# Designing a minibinder against a CVNH domain-containing protein

The target is a CVNH domain-containing protein from Pseudomonadota.

Target sequence: MWRFLLLSVLAFGPATIFDARAAAAQDQSGSFRSPSDNIHCYYDASEGDLWLRCDMAEGKQTYTVPPEDCDLDWGMSFLLGETGPAELTCHGDTVRDPRSAVLGYGSELVIGEIICQSEKTGLTCRNGEGHGFHLAKAGQKMF

Starting minibinder sequence: GGIEVFELDAKLSEETLRELLEKAIEEAEEDNRAALIIIRDKETGDTFTLFRARDGEPQPKPKFVFYEGDDAKEFEDAEEAIDSALAKVKQ

This is the structural model for those sequences.
């Protein structure tokens, strides 16, 4: 089936209808969180290439091999660009922002070529090449 | 790598869901990609997710993961994973 993400026809009028299930990011950077507050994500394209990072606070950690030469935190933080595979992040900070917008269950956010989809069973983010991750308390998968 | 995402309506009959699950797995396999199959009841918000790993992944098992609530169940066999998923969806 044909999937349309954008309507090129502008309707001039006072009413703007936002579908919480499908939205497009308007800024070069931003943040969002899962409804349970367990997953916080930040994306940025201000330096050119778009990247997305998502941190999980709680869950059964699936990836137990540290990133090479990581002396910082790792294992529950995932990085994705518009191309290439997802990666574990080696980080000394957090992208947690309790004031970030909630990406409601059943909704998706389009961030350039990256699409994040929020479900009760987990948050899935994938890029235009189909690489990404699925984050759930029961486990995480990079693909 | 890579993934294909499929969205199915939980209200579909068990037989139709089984056919669509099998087709989704086959299509992802033919494309040499993983499959993420989301089954959602739009009225209740109940959600179920079946993940199938891509063939030939150097990463291990499991081949299938079925997510429900905060639980995950792992399977190596497609028919067993589908039977388990449909049993939960149609409860």
């Amino acid at each position: 089936m044909w999937r349309f993400l954008l309507l090129s026809v502008l309707a001039f009028g006072p009413a703007t209808i936002f579908d919480a299930r499908a939205a497009a990011a308007q800024d070069q950077s931003g943040s969002f969180r899962s409804p349970s507050d367990n997953i916080h994500c930040y994306y940025d394209a201000s330096e050119g290439d778009l990247w997305l990072r998502c941190d999980m606070a709680e869950g059964k950690q699936t990836y137990t091999v540290p990133p090479e030469d990581c002396d910082l935190d790792w294992g529950m933080s995932f990085l994705l660009g518009e191309t290439g595979p997802a990666e574990l992040t080696c980080h000394g900070d957090t992208v947690r922002d309790p004031r970030s917008a909630v990406l409601g269950y059943g909704s998706e956010l389009v961030i350039g070529e990256i699409i994040c989809q929020s479900e009760k069973t987990g948050l899935t983010c994938r890029n235009g090449e189909g690489h990404g991750f699925h984050l759930a308390k029961a486990g995480q998968k990079m693909f | 790598g890579g993934i294909e995402v499929f969205e199915l309506d939980a209200k579909l009959s068990e037989e139709t869901l089984r056919e669509l699950l099998e087709k989704a797995i086959e299509e992802a396999e033919e494309d040499n990609r993983a499959a993420l199959i989301i089954i959602r009841d739009k009225e209740t918000g109940d959600t179920f997710t079946l993940f199938r790993a891509r063939d030939g992944e150097p990463q291990p098992k499991p081949k299938f993961v079925f997510y429900e609530g905060d639980d995950a169940k792992e399977f190596e066999d497609a028919e067993e994973a589908i039977d388990s998923a449909l049993a939960k969806v149609k409860q």

All structures and binding outcomes here come from prediction, and none has been measured.

## 1. I3L and Q59N

The binder carrying I3L and Q59N is predicted to outperform the starting design, our first reference, in binding the target. In the binder's first strand, Leu3 keeps isoleucine's packing against target Arg126 and Phe143 but loses a backbone hydrogen bond to Gly130. Loop residue Gln59 has no steady partner, whereas Asn59 rests against target Tyr63 and makes a backbone hydrogen bond with Lys141.

Elsewhere, binder Phe51 reaches target Phe143, and binder Val5 leaves target Arg126. Neither mutation can be credited alone, and both enter the new reference.

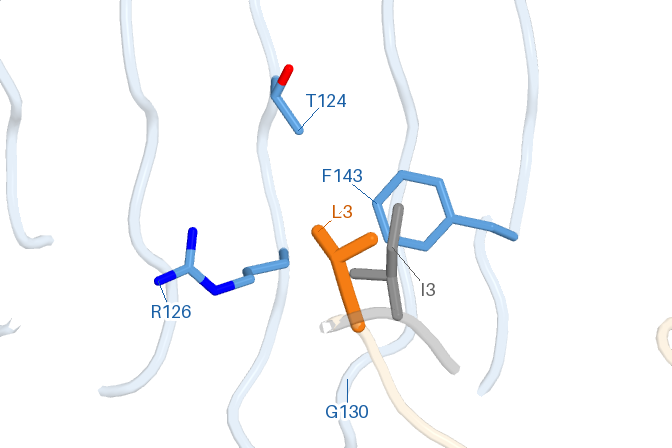
I3L beside target Thr124, Arg126, Gly130 and Phe143, with the old side chain in gray, the new one in orange and target residues in blue. Dashes in these pictures mark polar contacts in a single prediction; the discussion ignores those that don't recur across predictions.

## 2. N59M

The N59M variant should bind far less tightly than the reference. Methionine keeps neither of the loop asparagine's contacts with target Tyr63 and Lys141. The binder also shifts, taking its Leu3 off target Arg126. A short polar side chain seems to suit this loop arrangement better than a long hydrophobic one, and Asn59 stays.

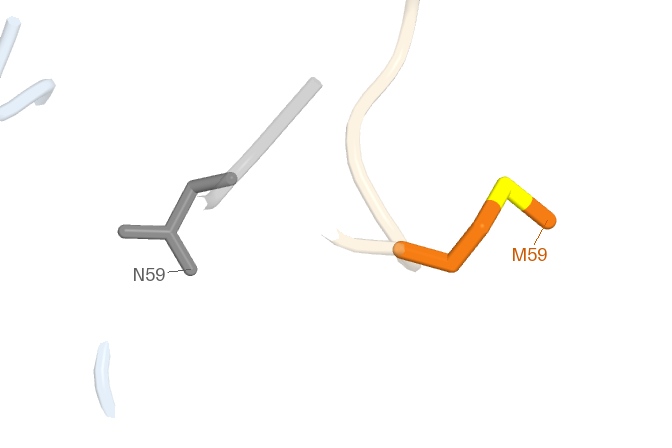
N59M, with the old binder laid onto the new pose and no target residue close enough to draw.

## 3. E27D and A72K

For the variant with E27D and A72K, predicted affinity is much lower. In the reference, Glu27 in the binder's first helix has no steady target contact, and Ala72 in its fifth strand only grazes target Ala138. The variant cannot be placed reliably on the target. Such slight original contacts do not explain the loss, and both mutations are dropped.

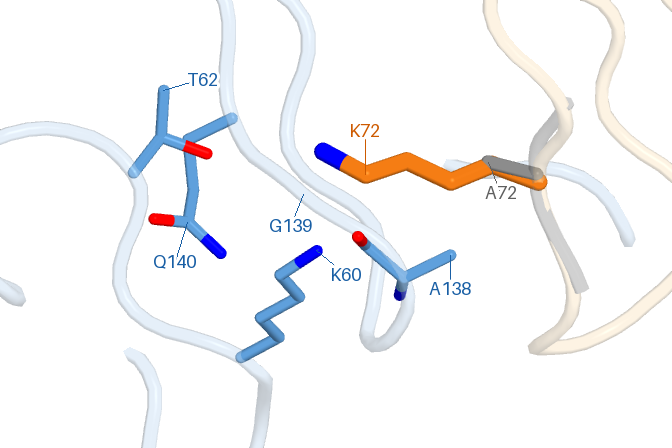
A72K laid onto the earlier pose, near target Lys60, Thr62, Ala138, Gly139 and Gln140.

## 4. L3P and E27Y

The thing to know about L3P with E27Y is that the pair weakens the modelled interaction. Binder Pro3 retains leucine's contacts with target Arg126 and Phe143 and adds Gly130, while helix position 27 remains unengaged. As the binder moves, its Ala34 meets target Phe143 and its Asp70 loses a salt bridge to target Lys137.

Proline lacks a backbone NH and often fits strands poorly, which may contribute, though its effect is not isolated. Neither mutation is kept.

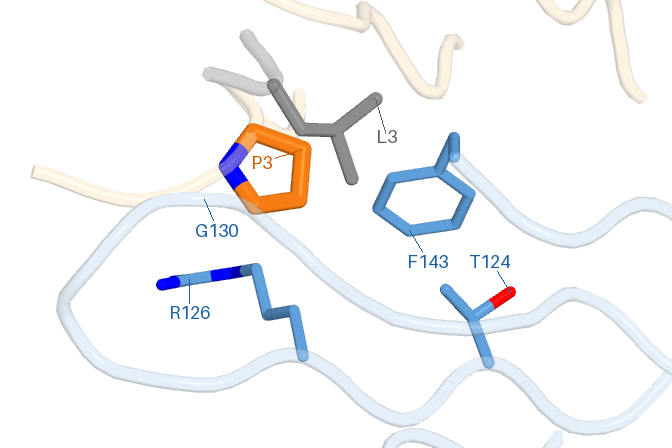
L3P beside target Thr124, Arg126, Gly130 and Phe143.

## 5. K61D

With K61D, the binder is expected to grip the target about as well as the reference. This loop position only brushes target Lys141, before and after. An acid near a lysine could be attractive, but the contact is apparently too marginal for the charge reversal to matter. The reference keeps Lys61.

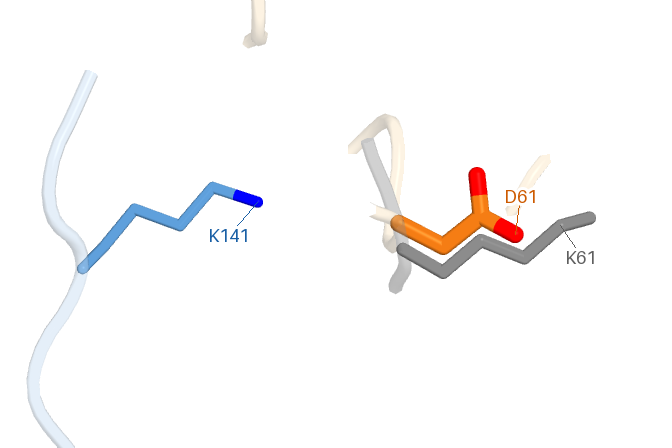
K61D near target Lys141.

## 6. L3V

Set against the reference, the L3V variant shows superior predicted binding. Binder Val3 still packs against target Arg126 and Phe143, and it restores the backbone-to-backbone hydrogen bond with Gly130. The binder repositions so that its Val5 meets target Arg126, its Leu36 meets target His134, and its Arg33 hydrogen-bonds to the backbone of target Glu129.

In exchange, binder Phe51 leaves target Phe143, and binder Asn59 loses its bond to target Lys141, so that bond is dispensable in this pose. Compact, strand-favoring valine may let the first strand seat better. L3V joins the reference.

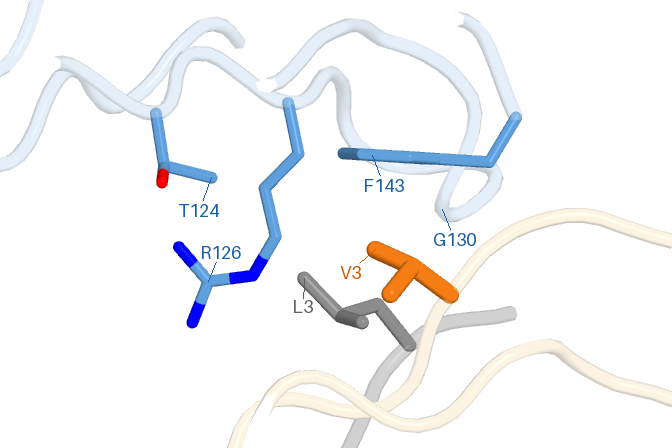
L3V with target Thr124, Arg126, Gly130 and Phe143.

## 7. Y67E

The binder carrying Y67E falls far short of the reference in predicted binding. Tyr67, in the fourth strand, lies across target Thr121, His134 and Ala136. Glutamate keeps the Thr121 contact, hydrogen-bonds to His134 and forms a salt bridge with target Lys141, which binder Val65 now also touches.

However, binder Leu36 loses target His134, and binder Thr47 loses target Thr121. The new polar bonds apparently cannot replace a broad ring and the packing around it. Tyr67 stays.

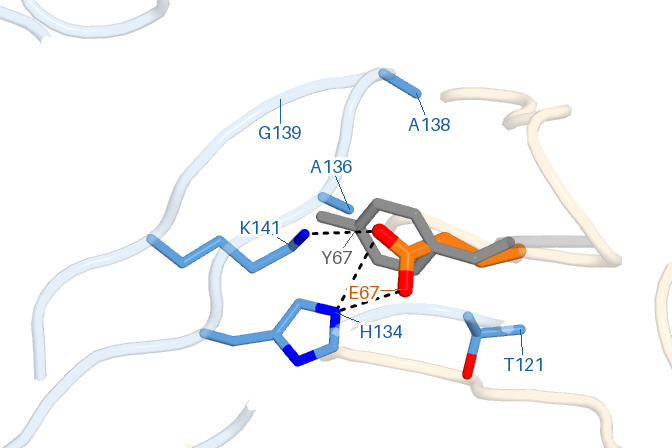
Y67E among target Thr121, His134, Ala136 and Lys141.

## 8. V3W

The V3W variant should bind much less tightly than the reference. Tryptophan spreads over target Thr124, Arg126, Gly130 and Phe143, but the first strand's backbone bond to Gly130 disappears. The binder shifts, undoing the contacts that its Val5, Arg33 and Leu36 gain with L3V. The bulky ring probably wins its local packing at the expense of the wider fit, and Val3 is retained.

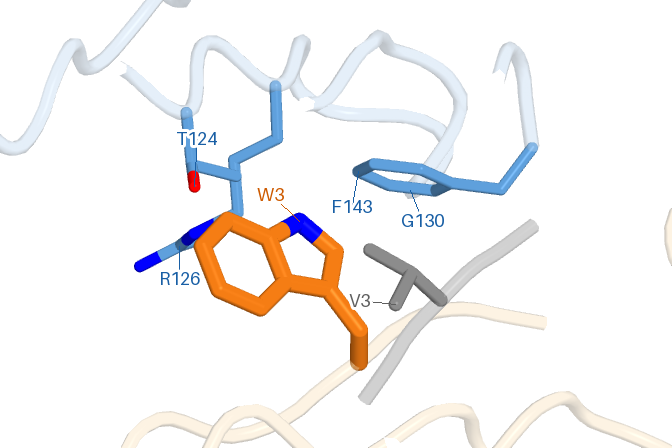
V3W beside target Thr124, Arg126, Gly130 and Phe143.

## 9. R40K

For R40K, computed affinity is higher than that of the reference. Arg40, in the binder's second strand, forms a salt bridge with target Glu119. Lysine preserves the bridge and also packs against that glutamate, while the pose adjusts and binder Thr47 gives up its own contact with it. The slimmer side chain may fit more closely while supplying the same charge. R40K is carried forward.

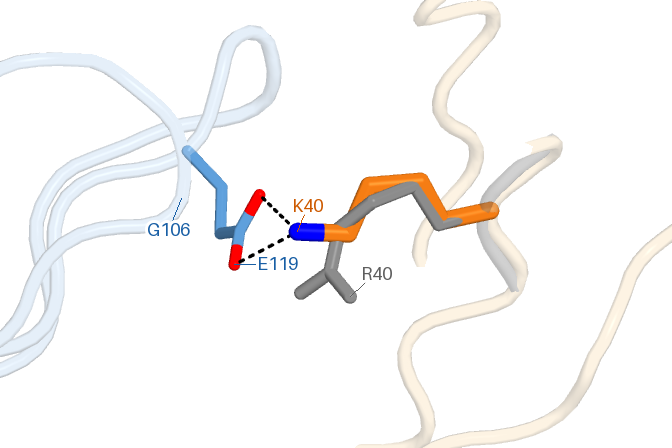
R40K near target Gly106 and Glu119, with the old binder laid onto the new pose.

## 10. V5I and T47S

The point about V5I with T47S is that together they weaken the predicted interaction. In the first strand, Ile5 contacts target Arg126 just as valine does. In the third, Thr47 packs against target Thr121, whereas serine only skims Glu119, Lys120 and Thr121. Binder Leu36 and Thr49 also lose packing against target Thr124 and Thr121, respectively.

Removing threonine's methyl group is a plausible cause, but the two effects cannot be separated. Both mutations are discarded.

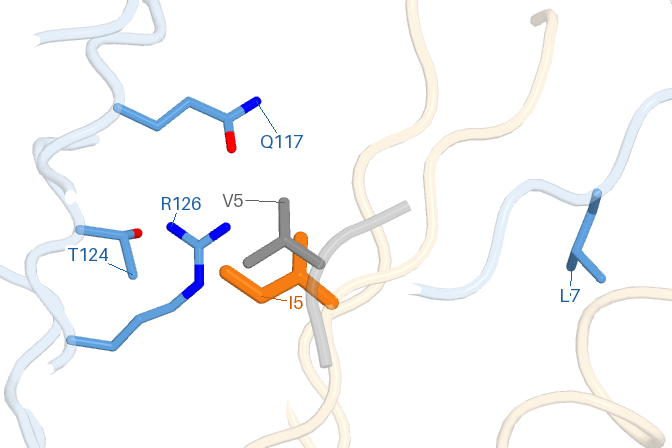
V5I with target Leu7, Gln117, Thr124 and Arg126.

## 11. D70M

With D70M, the binder is predicted to grip the target far worse. Loop residue Asp70 lies at the edge of contact with target Lys137 and Ala138 in the reference, and the variant yields no trustworthy bound arrangement. The aspartate pairs with Lys137 in the starting design, so lost charge attraction may matter, although its light contact here hardly explains so large an effect. Asp70 remains.

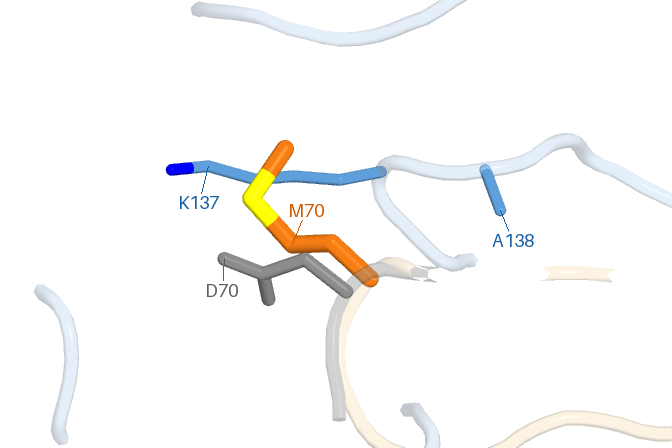
D70M laid onto the earlier pose, beside target Lys137 and Ala138.

## 12. F51R

Compared with the reference, the F51R variant has greatly inferior predicted binding. Phe51, in the binder's third strand, rests against target Lys141. With arginine, the complex is too uncertain for contacts to be assigned. A ring can pack along a lysine's hydrocarbon stem, whereas arginine would bring a like charge beside it, a likely source of the penalty. Phe51 is kept.

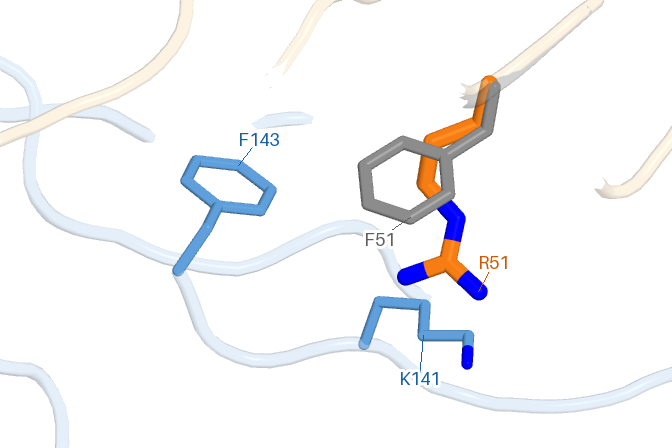
F51R laid onto the earlier pose, next to target Lys141 and Phe143.

## 13. V65T

The binder carrying V65T is expected to bind better than the reference. Val65, in the fourth strand, scarcely reaches target Lys141, but threonine hydrogen-bonds to it. Binder Phe51 also regains its packing against target Phe143. Threonine has nearly the shape of valine, with a hydroxyl in place of a methyl, so it probably gives the lysine a polar partner without crowding its neighbors. V65T enters the reference.

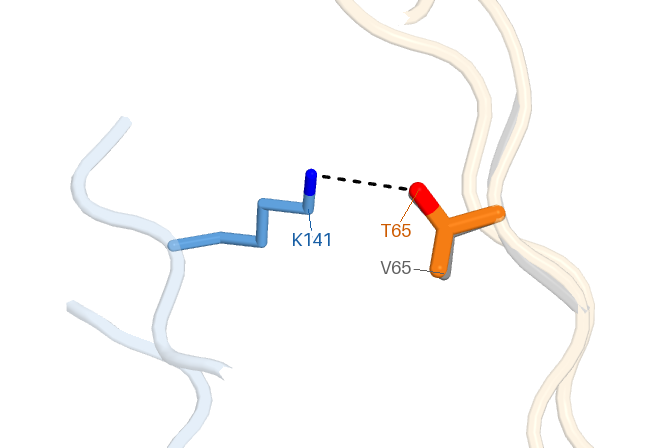
V65T beside target Lys141.

## 14. L36D

The L36D variant should bind far more weakly than the reference. Leu36, in the binder's second strand, nestles against target Thr124 and His134, and no dependable placement emerges with aspartate. The shorter, charged side chain would likely sacrifice this packing and be costly to shield from water. Leu36 stays.

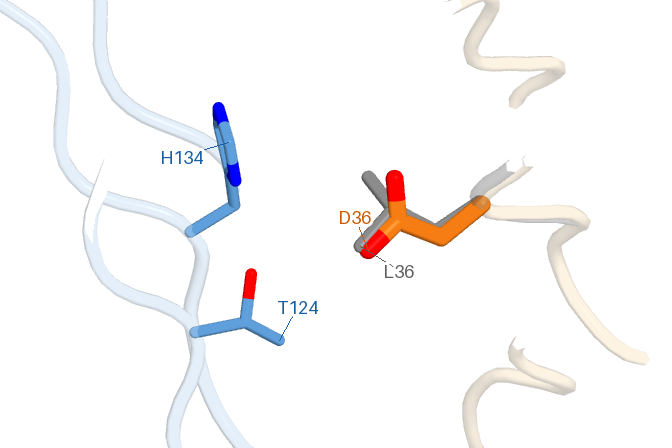
L36D laid onto the earlier pose, with target Thr124 and His134.

## 15. Y67F

For Y67F, predicted affinity is similar to that of the reference. Phenylalanine preserves the fourth strand's packing against target Thr121, His134 and Ala136, and also touches Gly139 and Lys141. Taken with Y67E, this suggests that the ring matters and the hydroxyl contributes little. The extra contacts bring no clear benefit, so the reference keeps Tyr67.

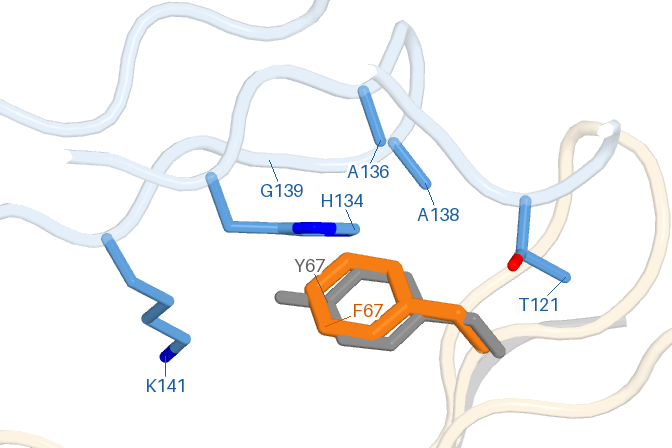
Y67F among target Thr121, His134, Ala136, Gly139 and Lys141.

## 16. V3H

The thing to know about V3H is that it sharply weakens the computed interaction. In the first strand, histidine keeps the backbone bond to target Gly130 and packs against that residue, but gives up valine's contacts with Arg126 and Phe143.

Binder Ala34 now touches target Phe143, binder Arg54 hydrogen-bonds to target His131, and binder Glu7 is no longer near the like charge of target Glu108. These changes do not compensate, which suggests that position 3 needs its nonpolar packing even when the backbone bond is intact. Val3 remains.

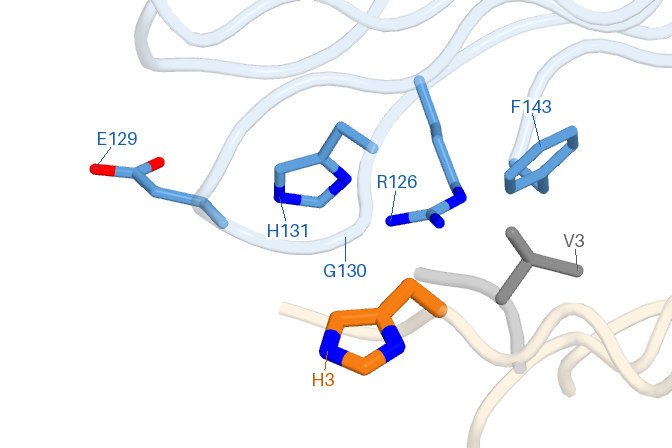
V3H with target Arg126, Glu129, Gly130, His131 and Phe143.

## 17. T47Y

With T47Y, the binder's predicted grip is much poorer. Thr47, in the third strand, sits against target Thr121, while the tyrosine variant has no convincing bound position. There may be too little room for a large ring here, though no reliable contacts confirm this. Thr47 is retained.

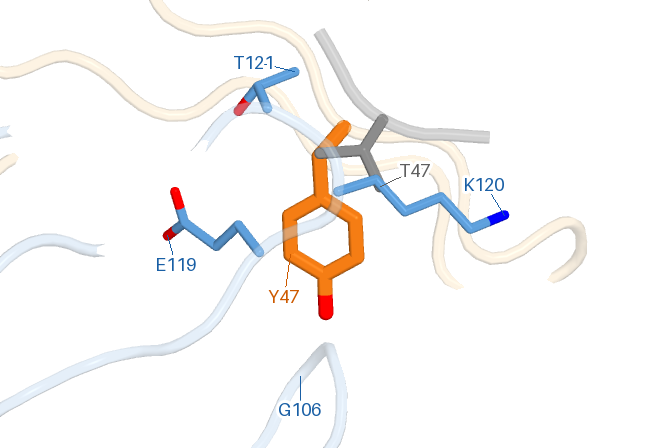
T47Y laid onto the earlier pose, near target Gly106, Glu119, Lys120 and Thr121.

## The final design

The best design is the reference established by variant 13, which differs from the start by I3V, R40K, Q59N and V65T. It is predicted to bind far better than the starting design, and its interface is modelled with confidence.

Final sequence: GGVEVFELDAKLSEETLRELLEKAIEEAEEDNRAALIIIKDKETGDTFTLFRARDGEPNPKPKFTFYEGDDAKEFEDAEEAIDSALAKVKQ

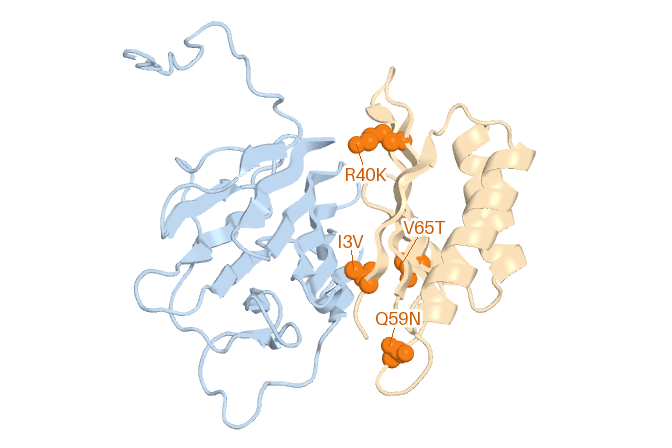
The whole final complex, with the target in pale blue, the binder in pale orange and side chains that differ from the start as orange spheres.

## What this target wants from a binder

The predictions favor a binder whose strands present closely fitting side chains. At position 3, valine does best, combining packing against target Arg126 and Phe143 with a backbone bond to Gly130. Position 36 favors nonpolar leucine against target Thr124 and His134. Aromatic rings suit position 51, against target Lys141 and Phe143, and position 67, where either tyrosine or phenylalanine covers target Thr121, His134 and Ala136. Threonine suits position 47, beside target Thr121.

The favored polar partners are binder Lys40 for target Glu119, Thr65 for target Lys141, and Asp70, which forms a salt bridge with target Lys137 in the final model. Binder Val5, Glu7, Arg33, Ile38, Gly45 and Thr49 complete the interface, but no variant isolates their preferences.

The predictions argue against large rings at positions 3 and 47, against charged replacements for the packing residues at 36, 51 and 67, and against trading the acid at 70 for methionine. They favor small, conservative changes that preserve the surrounding fit over new contacts gained at its expense.